Client: The target is a DUF4160 domain-containing protein from Gammaproteobacteria, and the site spans a helix and neighbouring strands. The binder is an antibody Fv, numbered sequentially along each chain.

Target: MISTFRDYELQDKNHCHAHIEVNPTGLLDVDIIEKNEHHQTELCDISFEKLDGKTRIKGKEAQHQWQMDLDDRDATELHHLISEANEEYEILMRDL

Starting binder: VH: QITLKESGPTLVKPTQTLTLTCTVSGFDLSDDAVHWIRQPPGKALEWLGVIWDSGSTQYNAAFMSRLTITKDNSKNQVVLTMNNMDPVDTATYYCAREDSRIITFDYWGQGTLVTVSS VL: DIQMTQSPSSLSASVGDRVTITCKASQDIYTGLAWYQQKPGKAPKLLIYDAKIRLTGVPDRFSGSGYGTDFTFTISSLQPEDIATYFCQQSLSDPPTFGQGTKLEIK

A model of the two together, with the target as the first chain:
Amino acid sequence: MISTFRDYELQDKNHCHAHIEVNPTGLLDVDIIEKNEHHQTELCDISFEKLDGKTRIKGKEAQHQWQMDLDDRDATELHHLISEANEEYEILMRDL
Amino acid sequence: QITLKESGPTLVKPTQTLTLTCTVSGFDLSDDAVHWIRQPPGKALEWLGVIWDSGSTQYNAAFMSRLTITKDNSKNQVVLTMNNMDPVDTATYYCAREDSRIITFDYWGQGTLVTVSS
Amino acid sequence: DIQMTQSPSSLSASVGDRVTITCKASQDIYTGLAWYQQKPGKAPKLLIYDAKIRLTGVPDRFSGSGYGTDFTFTISSLQPEDIATYFCQQSLSDPPTFGQGTKLEIK
């Protein structure tokens, strides 16, 4: 299982950029370059909310919450990557 | 056990206001979105609107002048209000949960048929 | 709004047959498509999301494929309990929109 990396332009006022790692061991790493912010959140704690013309990605942990806005296309790709990571894990566990 | 159940009147006269309540169980309204979707008899499903976990709302542009969606997280209730009902609004009305991780409607209420006639 | 066009609108097949239903989007929706089963008088039941991913508990005979604008839903070996209406839904952008449905009957 191999991590997948993407670079996205955020749909915020400053058009910041996020470096994304989807780790198939169950983690999402987000590095927002212009803000020098880094978030690491379990894939199961990631949620999506559609807004007018964009999608909000939210990391929901008990004591750490963060969000970023992507266009709907990039959000759909990220969702697909997370779903593929989860499916690979389930396929491996089913074959054992 | 995740459940949703629609309740409200089944017969409404033209021009009246419809109020439907979706009562949820097995999840928190602070965590997941609830949508209202209707199905006219023999026709395709039509999305009406959503109330997000944050409390933000969005409505289908075709209906937005007549719709309001509200919720009370502590009562596990989402309320649809639709003004100025017309016979063409006759449909089965559903509430459905969107799982924020799969971004589709994974649990639906059983639906309630609302008939609009004189 | 993104229009979803399904074909065929109705279909008769025998138990054991392979059944294929198609859904076409009016614009690119990437993998943002779901498939539902709806039995008479019942709410829709989600089968497949993200074009190809089966929801937990959905039998292996149900599958989905496609990317972009053209999507396919397949039942590999039709069972008597599969009599229902099937429809697609795009999940890319608001408003979510639905295909008109395909009514599946047993010969």
């Amino acid at each position: 299982m191999i991590s997948t990396f993407r670079d996205y332009e955020l749909q915020d006022k400053n058009h910041c950029h996020a470096h994304i790692e989807v780790n198939p061991t169950g983690l999402l790493d987000v590095d927002i370059i212009e803000k020098n912010e880094h978030h690491q959140t379990e894939l199961c704690d990631i949620s999506f909310e559609k807004l007018d013309g964009k999608t909000r990605i939210k990391g929901k942990e008990a004591q750490h919450q963060w969000q970023m806005d992507l266009d709907d296309r990039d959000a759909t790709e990220l969702h697909h990557l997370i779903s593929e990571a989860n499916e690979e894990y389930e396929i491996l566990m089913r074959d054992l | 056990q995740i459940t949703l159940k629609e309740s409200g009147p089944t017969l409404v006269k033209p021009t009246q206001t419809l109020t439907l309540t979706c009562t949820v169980s097995g999840f928190d309204l602070s965590d997941d979105a609830v949508h209202w979707i209707r199905q006219p008899p023999g026709k395709a499903l039509e999305w009406l609107g959503v109330i997000w976990d944050s409390g933000s709302t969005q409505y289908n542009a075709a209906f937005m002048s007549r719709l309001t969606i509200t919720k009370d997280n502590s009562k596990n209730q989402v309320v649809l209000t639709m003004n100025n009902m017309d016979p063409v609004d006759t449909a089965t009305y559903y509430c459905a949960r969107e799982d924020s991780r799969i971004i589709t409607f994974d649990y639906w209420g059983q639906g309630t048929l609302v008939t609009v006639s004189s | 709004d993104i229009q979803m066009t399904q074909s065929p609108s109705s279909l008769s097949a025998s138990v054991g047959d392979r059944v294929t239903i198609t859904c076409k989007a009016s614009q690119d929706i990437y993998t943002g498509l779901a498939w539902y089963q709806q039995k008479p008088g019942k709410a829709p039941k989600l089968l497949i999301y993200d074009a190809k991913i089966r929801l937990t508990g959905v039998p292996d005979r149900f599958s989905g494929s496609g990317y972009g604008t053209d999507f396919t839903f397949t039942i590999s070996s039709l069972q008597p309990e599969d009599i229902a209406t099937y429809f697609c839904q795009q999940s890319l952008s608001d408003p979510p929109t639905f295909g008109q449905g395909t009514k599946l009957e047993i010969k």

Consultant: Every structure and binding effect here is predicted by computation, not measured in a laboratory. Initially, CDR-H2 meets the target's strands around E49 and K50, CDR-H3 reaches target F48 and H79, and the light chain lies along the helix.

Client: Tell me whether heavy-chain I102W affects binding.

Consultant: It seems to: predicted binding weakens sharply. This CDR-H3 isoleucine hydrogen-bonds to target H79 through its backbone. The variant cannot be placed reliably, so crowding by tryptophan is only an inference.

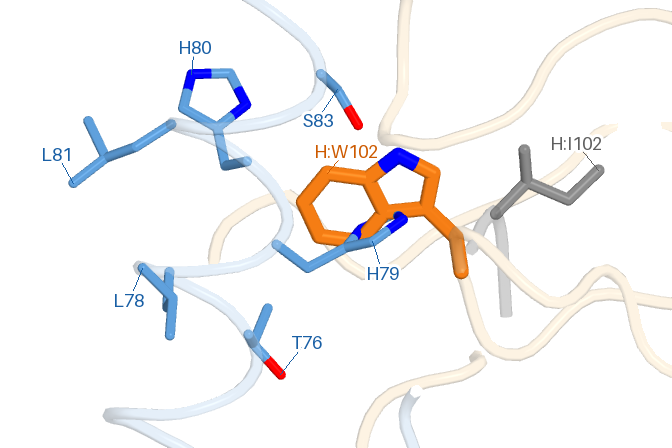
Heavy-chain I102W overlaid on the earlier pose, with the old side chain gray, the new one orange, and target residues including H79 and H80 blue. Only one of the repeated predictions is pictured each time, with dashes for its possible hydrogen bonds; the description keeps to bonds found in a majority of the models.

Client: Is heavy-chain D53N a gain or a loss, in your view?

Consultant: Seemingly a loss, as modelled. This CDR-H2 aspartate forms salt bridges with target K58 and K60, though it sits near the like-charged E49. Neutral asparagine cannot keep those bridges, but its own contacts are uncertain.

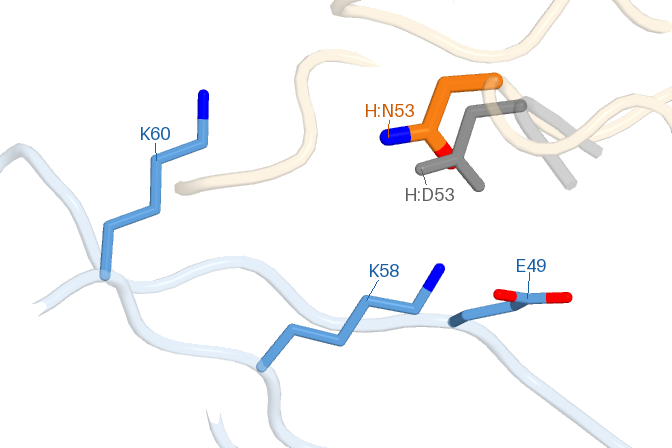
Heavy-chain D53N beside target E49, K58 and K60.

Client: Say we engineer in heavy-chain D53A. Gain, loss, or no real change?

Consultant: A predicted loss, with no dependable pose. Alanine removes both the repulsion from target E49 and the attraction to the lysines, apparently a poor trade in this setting.

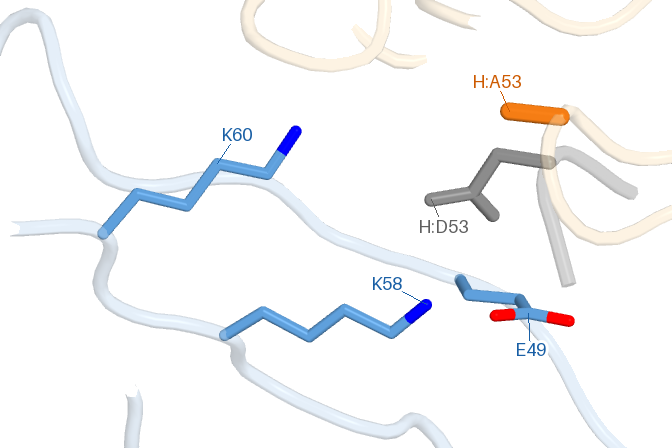
Heavy-chain D53A near target E49, K58 and K60.

Client: What verdict would you give light-chain Y30W + S91Y?

Consultant: Unfavourable; computed binding goes down. Y30 in CDR-L1 rests against target R73, and the backbone of S91 in CDR-L3 hydrogen-bonds to target K50. Both side chains grow, but the new arrangement is unclear and neither can be blamed alone.

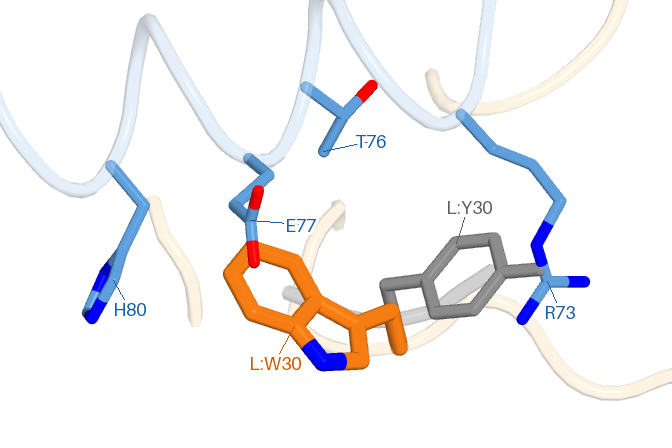
Light-chain Y30W with target R73, T76, E77 and H80.

Client: Is the heavy-chain I103Y version a better binder than the running best?

Consultant: No, it's predicted to be far poorer. This CDR-H3 isoleucine nestles against target F48 and H79, where strand meets helix. A larger, more polar tyrosine may not fit, though its placement is unresolved.

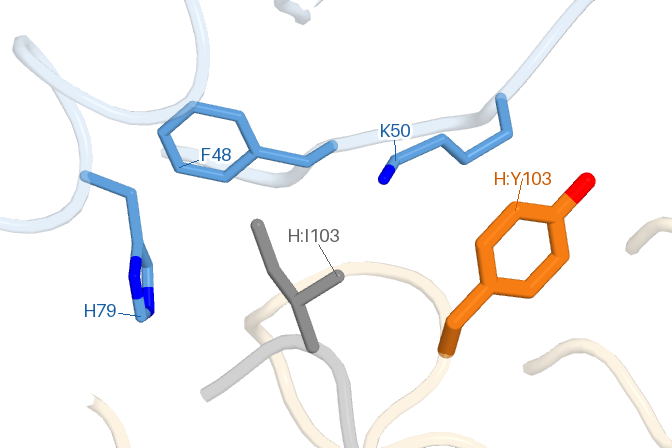
Heavy-chain I103Y overlaid on the earlier pose, with target F48, K50 and H79.

Client: Suppose someone swaps in heavy-chain D53W. Is that an upgrade?

Consultant: No, a predicted downgrade. Tryptophan gives up the salt bridges to target K58 and K60, and there is no trustworthy pose to show what its ring does instead.

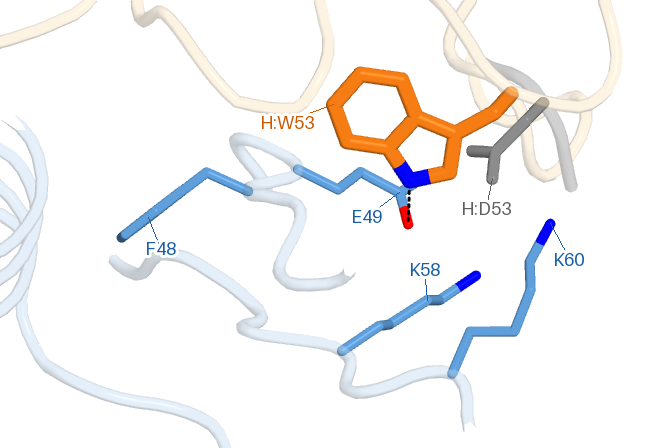
Heavy-chain D53W among target F48, E49, K58 and K60.

Client: Tell me whether light-chain D50L affects binding.

Consultant: It seems to: modelled binding weakens. This CDR-L2 aspartate lies against target H80 and hydrogen-bonds to it. Leucine's side chain cannot make that bond, a plausible cause, although the variant's geometry is uncertain.

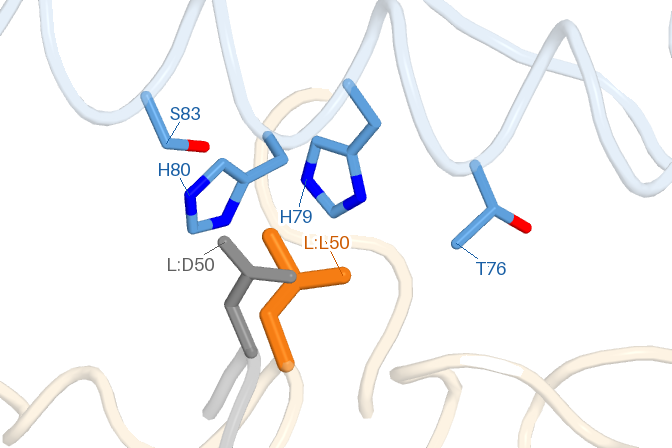
Light-chain D50L near target H79 and H80.

Client: Do you see light-chain I53F as a gain or a loss?

Consultant: Seemingly a large gain in predicted binding. This CDR-L2 isoleucine contacts target S83, whereas phenylalanine spreads across H80, S83, E84 and E87. Light-chain T31 also gains packing and a hydrogen bond with target H80. The flat ring probably covers the helix more fully. This becomes the running best.

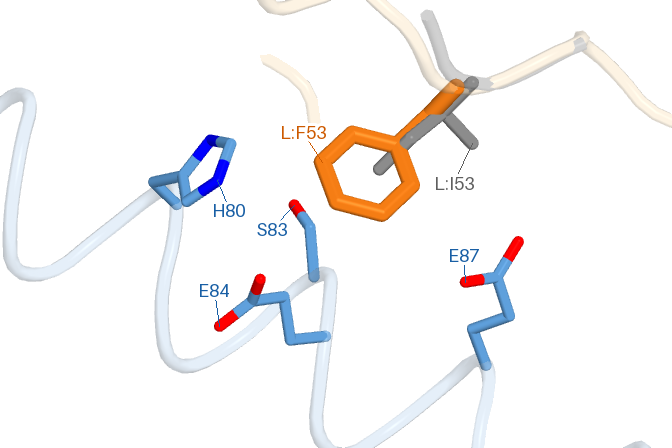
Light-chain I53F against target H80, S83, E84 and E87.

Client: Say we add heavy-chain R101D. Gain, loss, or no real change?

Consultant: A computed loss. This CDR-H3 position keeps its backbone hydrogen bond to target H79 but loses contact with C44, perhaps because aspartate is too short. A new contact between light-chain L92 and target R73 evidently doesn't compensate.

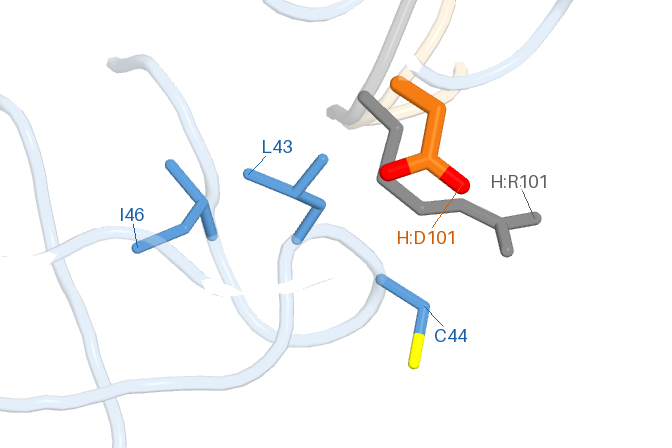
Heavy-chain R101D near target L43, C44 and I46.

Client: What is your verdict on heavy-chain I103M + light-chain F53I?

Consultant: Very unfavourable; predicted binding drops steeply. Methionine meets target K50 instead of F48 and H79, and the restored isoleucine only grazes S83 and E87. Heavy-chain R101 and light-chain T31 lose their hydrogen bonds to target H79 and H80, respectively. Undoing the phenylalanine gain probably contributes; methionine's share is unclear.

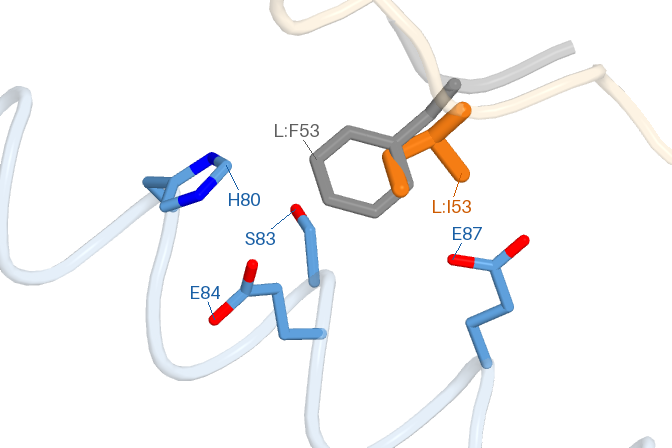
Light-chain F53I beside target H80, S83, E84 and E87.

Client: Does heavy-chain S54T + light-chain Y30E bind better than the running best?

Consultant: No, they're predicted to be on par. Either CDR-H2 residue merely brushes target E49. Glutamate gains a salt bridge to target R73 but loses tyrosine's contact with E77. The backbone of light-chain D28 also bonds to target R73, while heavy-chain D53 loses its bridge to target K60. These changes may cancel, and neither mutation is kept.

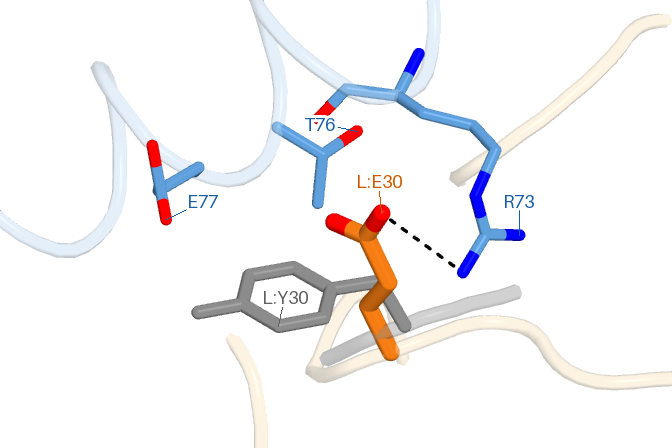
Light-chain Y30E with target R73, T76 and E77.

Client: Suppose light-chain S93R goes in. Is that an upgrade?

Consultant: No, more of a wash, as modelled, so serine stays. This CDR-L3 serine skims target K50 and D72, and arginine forms a salt bridge with D72. The contacts don't explain why that brings no benefit.

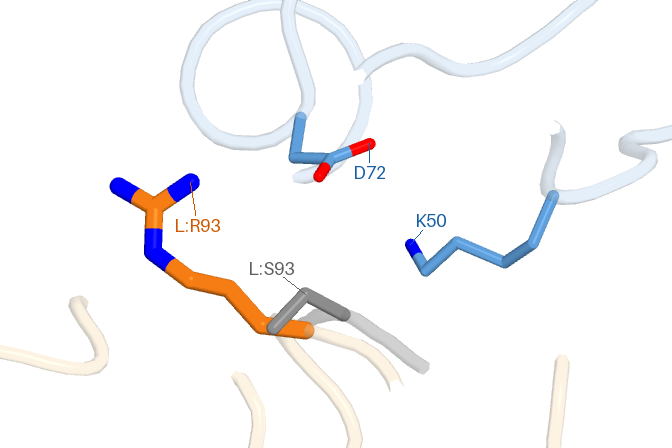
Light-chain S93R near target K50 and D72.

Client: Tell me whether heavy-chain W52R affects binding.

Consultant: It seems to: predicted binding improves. Arginine keeps this CDR-H2 position's contacts with target E49 and K50 and hydrogen-bonds to the K50 backbone, which tryptophan does at the start but not in the running best. Its charge may also suit E49. The mutation is carried forward, although heavy-chain D53 loses its bridge to target K60, heavy-chain Q58 its bond to target K50, and heavy-chain S100 its contact with target S47.

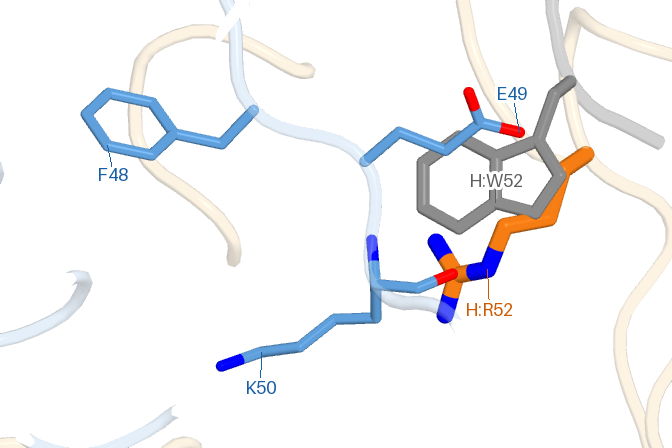
Heavy-chain W52R beside target F48, E49 and K50.

Client: Is heavy-chain D53Q + light-chain D94S a gain or a loss?

Consultant: Seemingly a gain, by prediction. Glutamine gives up the bridge to target K58 and settles against E49 without repulsion. In CDR-L3, aspartate's faint contact with target K50 becomes serine's faint contact with K50, L51 and D52. Heavy-chain R52 and Q58 now reach target L51 and D52, respectively. Shedding negative charge near the target's acids may help, especially with the K60 bridge already gone, but neither mutation earns the credit alone. Both are kept.

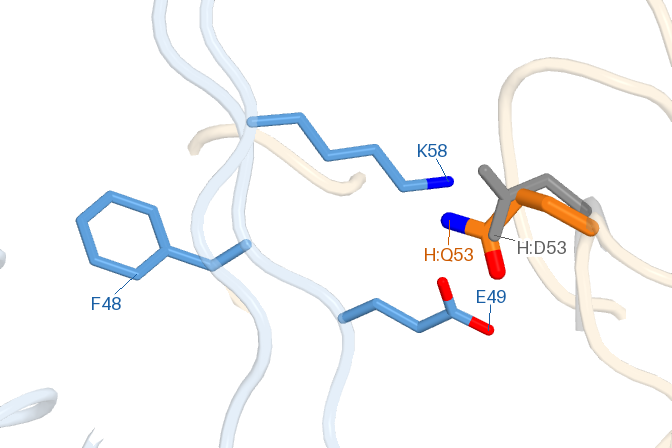
Heavy-chain D53Q with target F48, E49 and K58.

Client: Say we introduce heavy-chain S100A. Gain, loss, or no real change?

Consultant: No real change is predicted. This CDR-H3 residue bonds to target F48 backbone to backbone, which alanine also does, so the hydroxyl looks dispensable. The running best keeps serine.

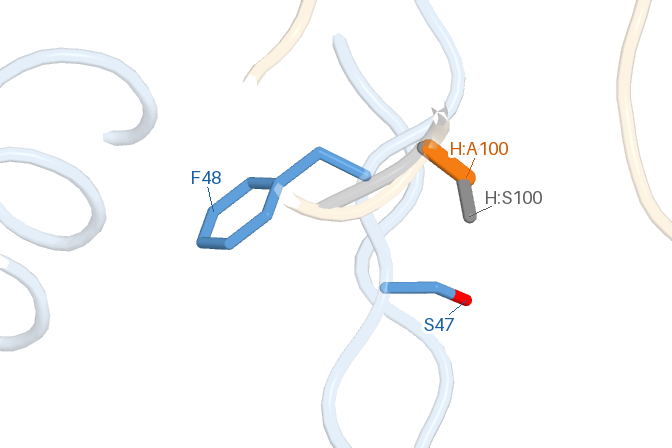
Heavy-chain S100A beside target S47 and F48.

Client: What verdict would you give heavy-chain I102Y?

Consultant: Strongly unfavourable; expected binding falls a long way. Isoleucine now only brushes target H79, tyrosine finds no lasting contact, and heavy-chain R52 loses its packing against target E49. As with tryptophan here, a bulky ring may disturb how CDR-H3 sits.

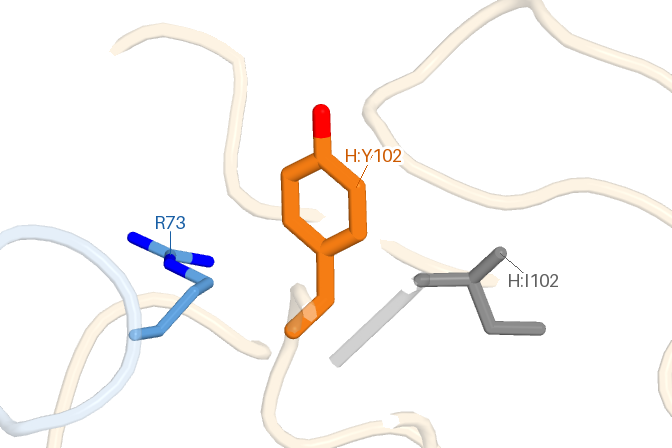
Heavy-chain I102Y with target R73, the earlier binder overlaid on the new pose.

Client: Is heavy-chain Q58S better than the running best?

Consultant: No, they're on par in predicted binding. Glutamine's packing against target D52 gives way to a serine hydrogen bond, and heavy-chain R52 gains a salt bridge to that aspartate. This CDR-H2 exchange appears even, and glutamine stays.

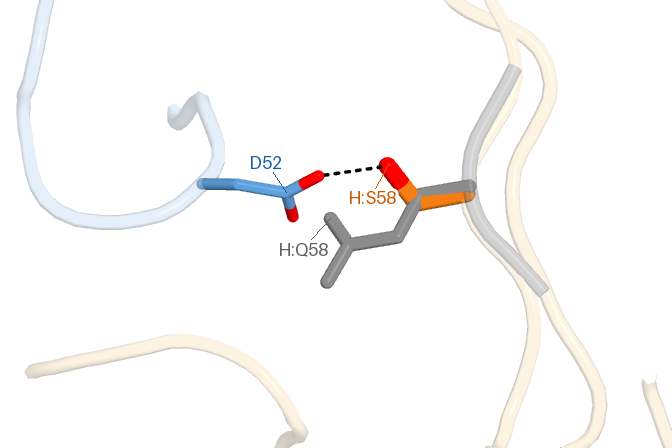
Heavy-chain Q58S near target D52.

Client: Which design comes out best overall?

Consultant: The one with heavy-chain W52R + D53Q and light-chain I53F + D94S. It is predicted to bind far better than the start, with a confidently modelled interface.

Final binder: VH: QITLKESGPTLVKPTQTLTLTCTVSGFDLSDDAVHWIRQPPGKALEWLGVIRQSGSTQYNAAFMSRLTITKDNSKNQVVLTMNNMDPVDTATYYCAREDSRIITFDYWGQGTLVTVSS VL: DIQMTQSPSSLSASVGDRVTITCKASQDIYTGLAWYQQKPGKAPKLLIYDAKFRLTGVPDRFSGSGYGTDFTFTISSLQPEDIATYFCQQSLSSPPTFGQGTKLEIK

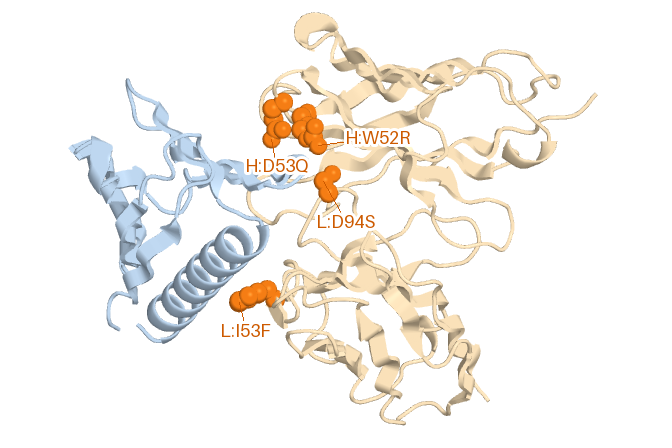
The whole final complex, with the target pale blue, the binder pale orange, and side chains that differ from the start as orange spheres.

Client: What does this target want from a binder?

Consultant: Along the helix, the predictions favor phenylalanine at light-chain 53, covering target H80 to E87, and hydrogen-bonding partners for H80 at light-chain 31 and 50. Along the strands, they favor arginine at heavy-chain 52 by target E49 and K50. With that in place, they prefer neutral, polar heavy-chain Q53 and light-chain S94 as a pair. In CDR-H3, they favor keeping the long R101 and the aliphatic I102 and I103, in a loop whose backbone bonds to target F48 and H79.

They argue against large aromatics at heavy-chain 102 and 103, aspartate at heavy-chain 101, leucine at light-chain 50, and replacing heavy-chain D53 alone while it still bridges target K58 and K60. Extra salt bridges to target D52, D72 or R73 bring no clear predicted gain in these variants, so weigh any new charge pair against what changes around it.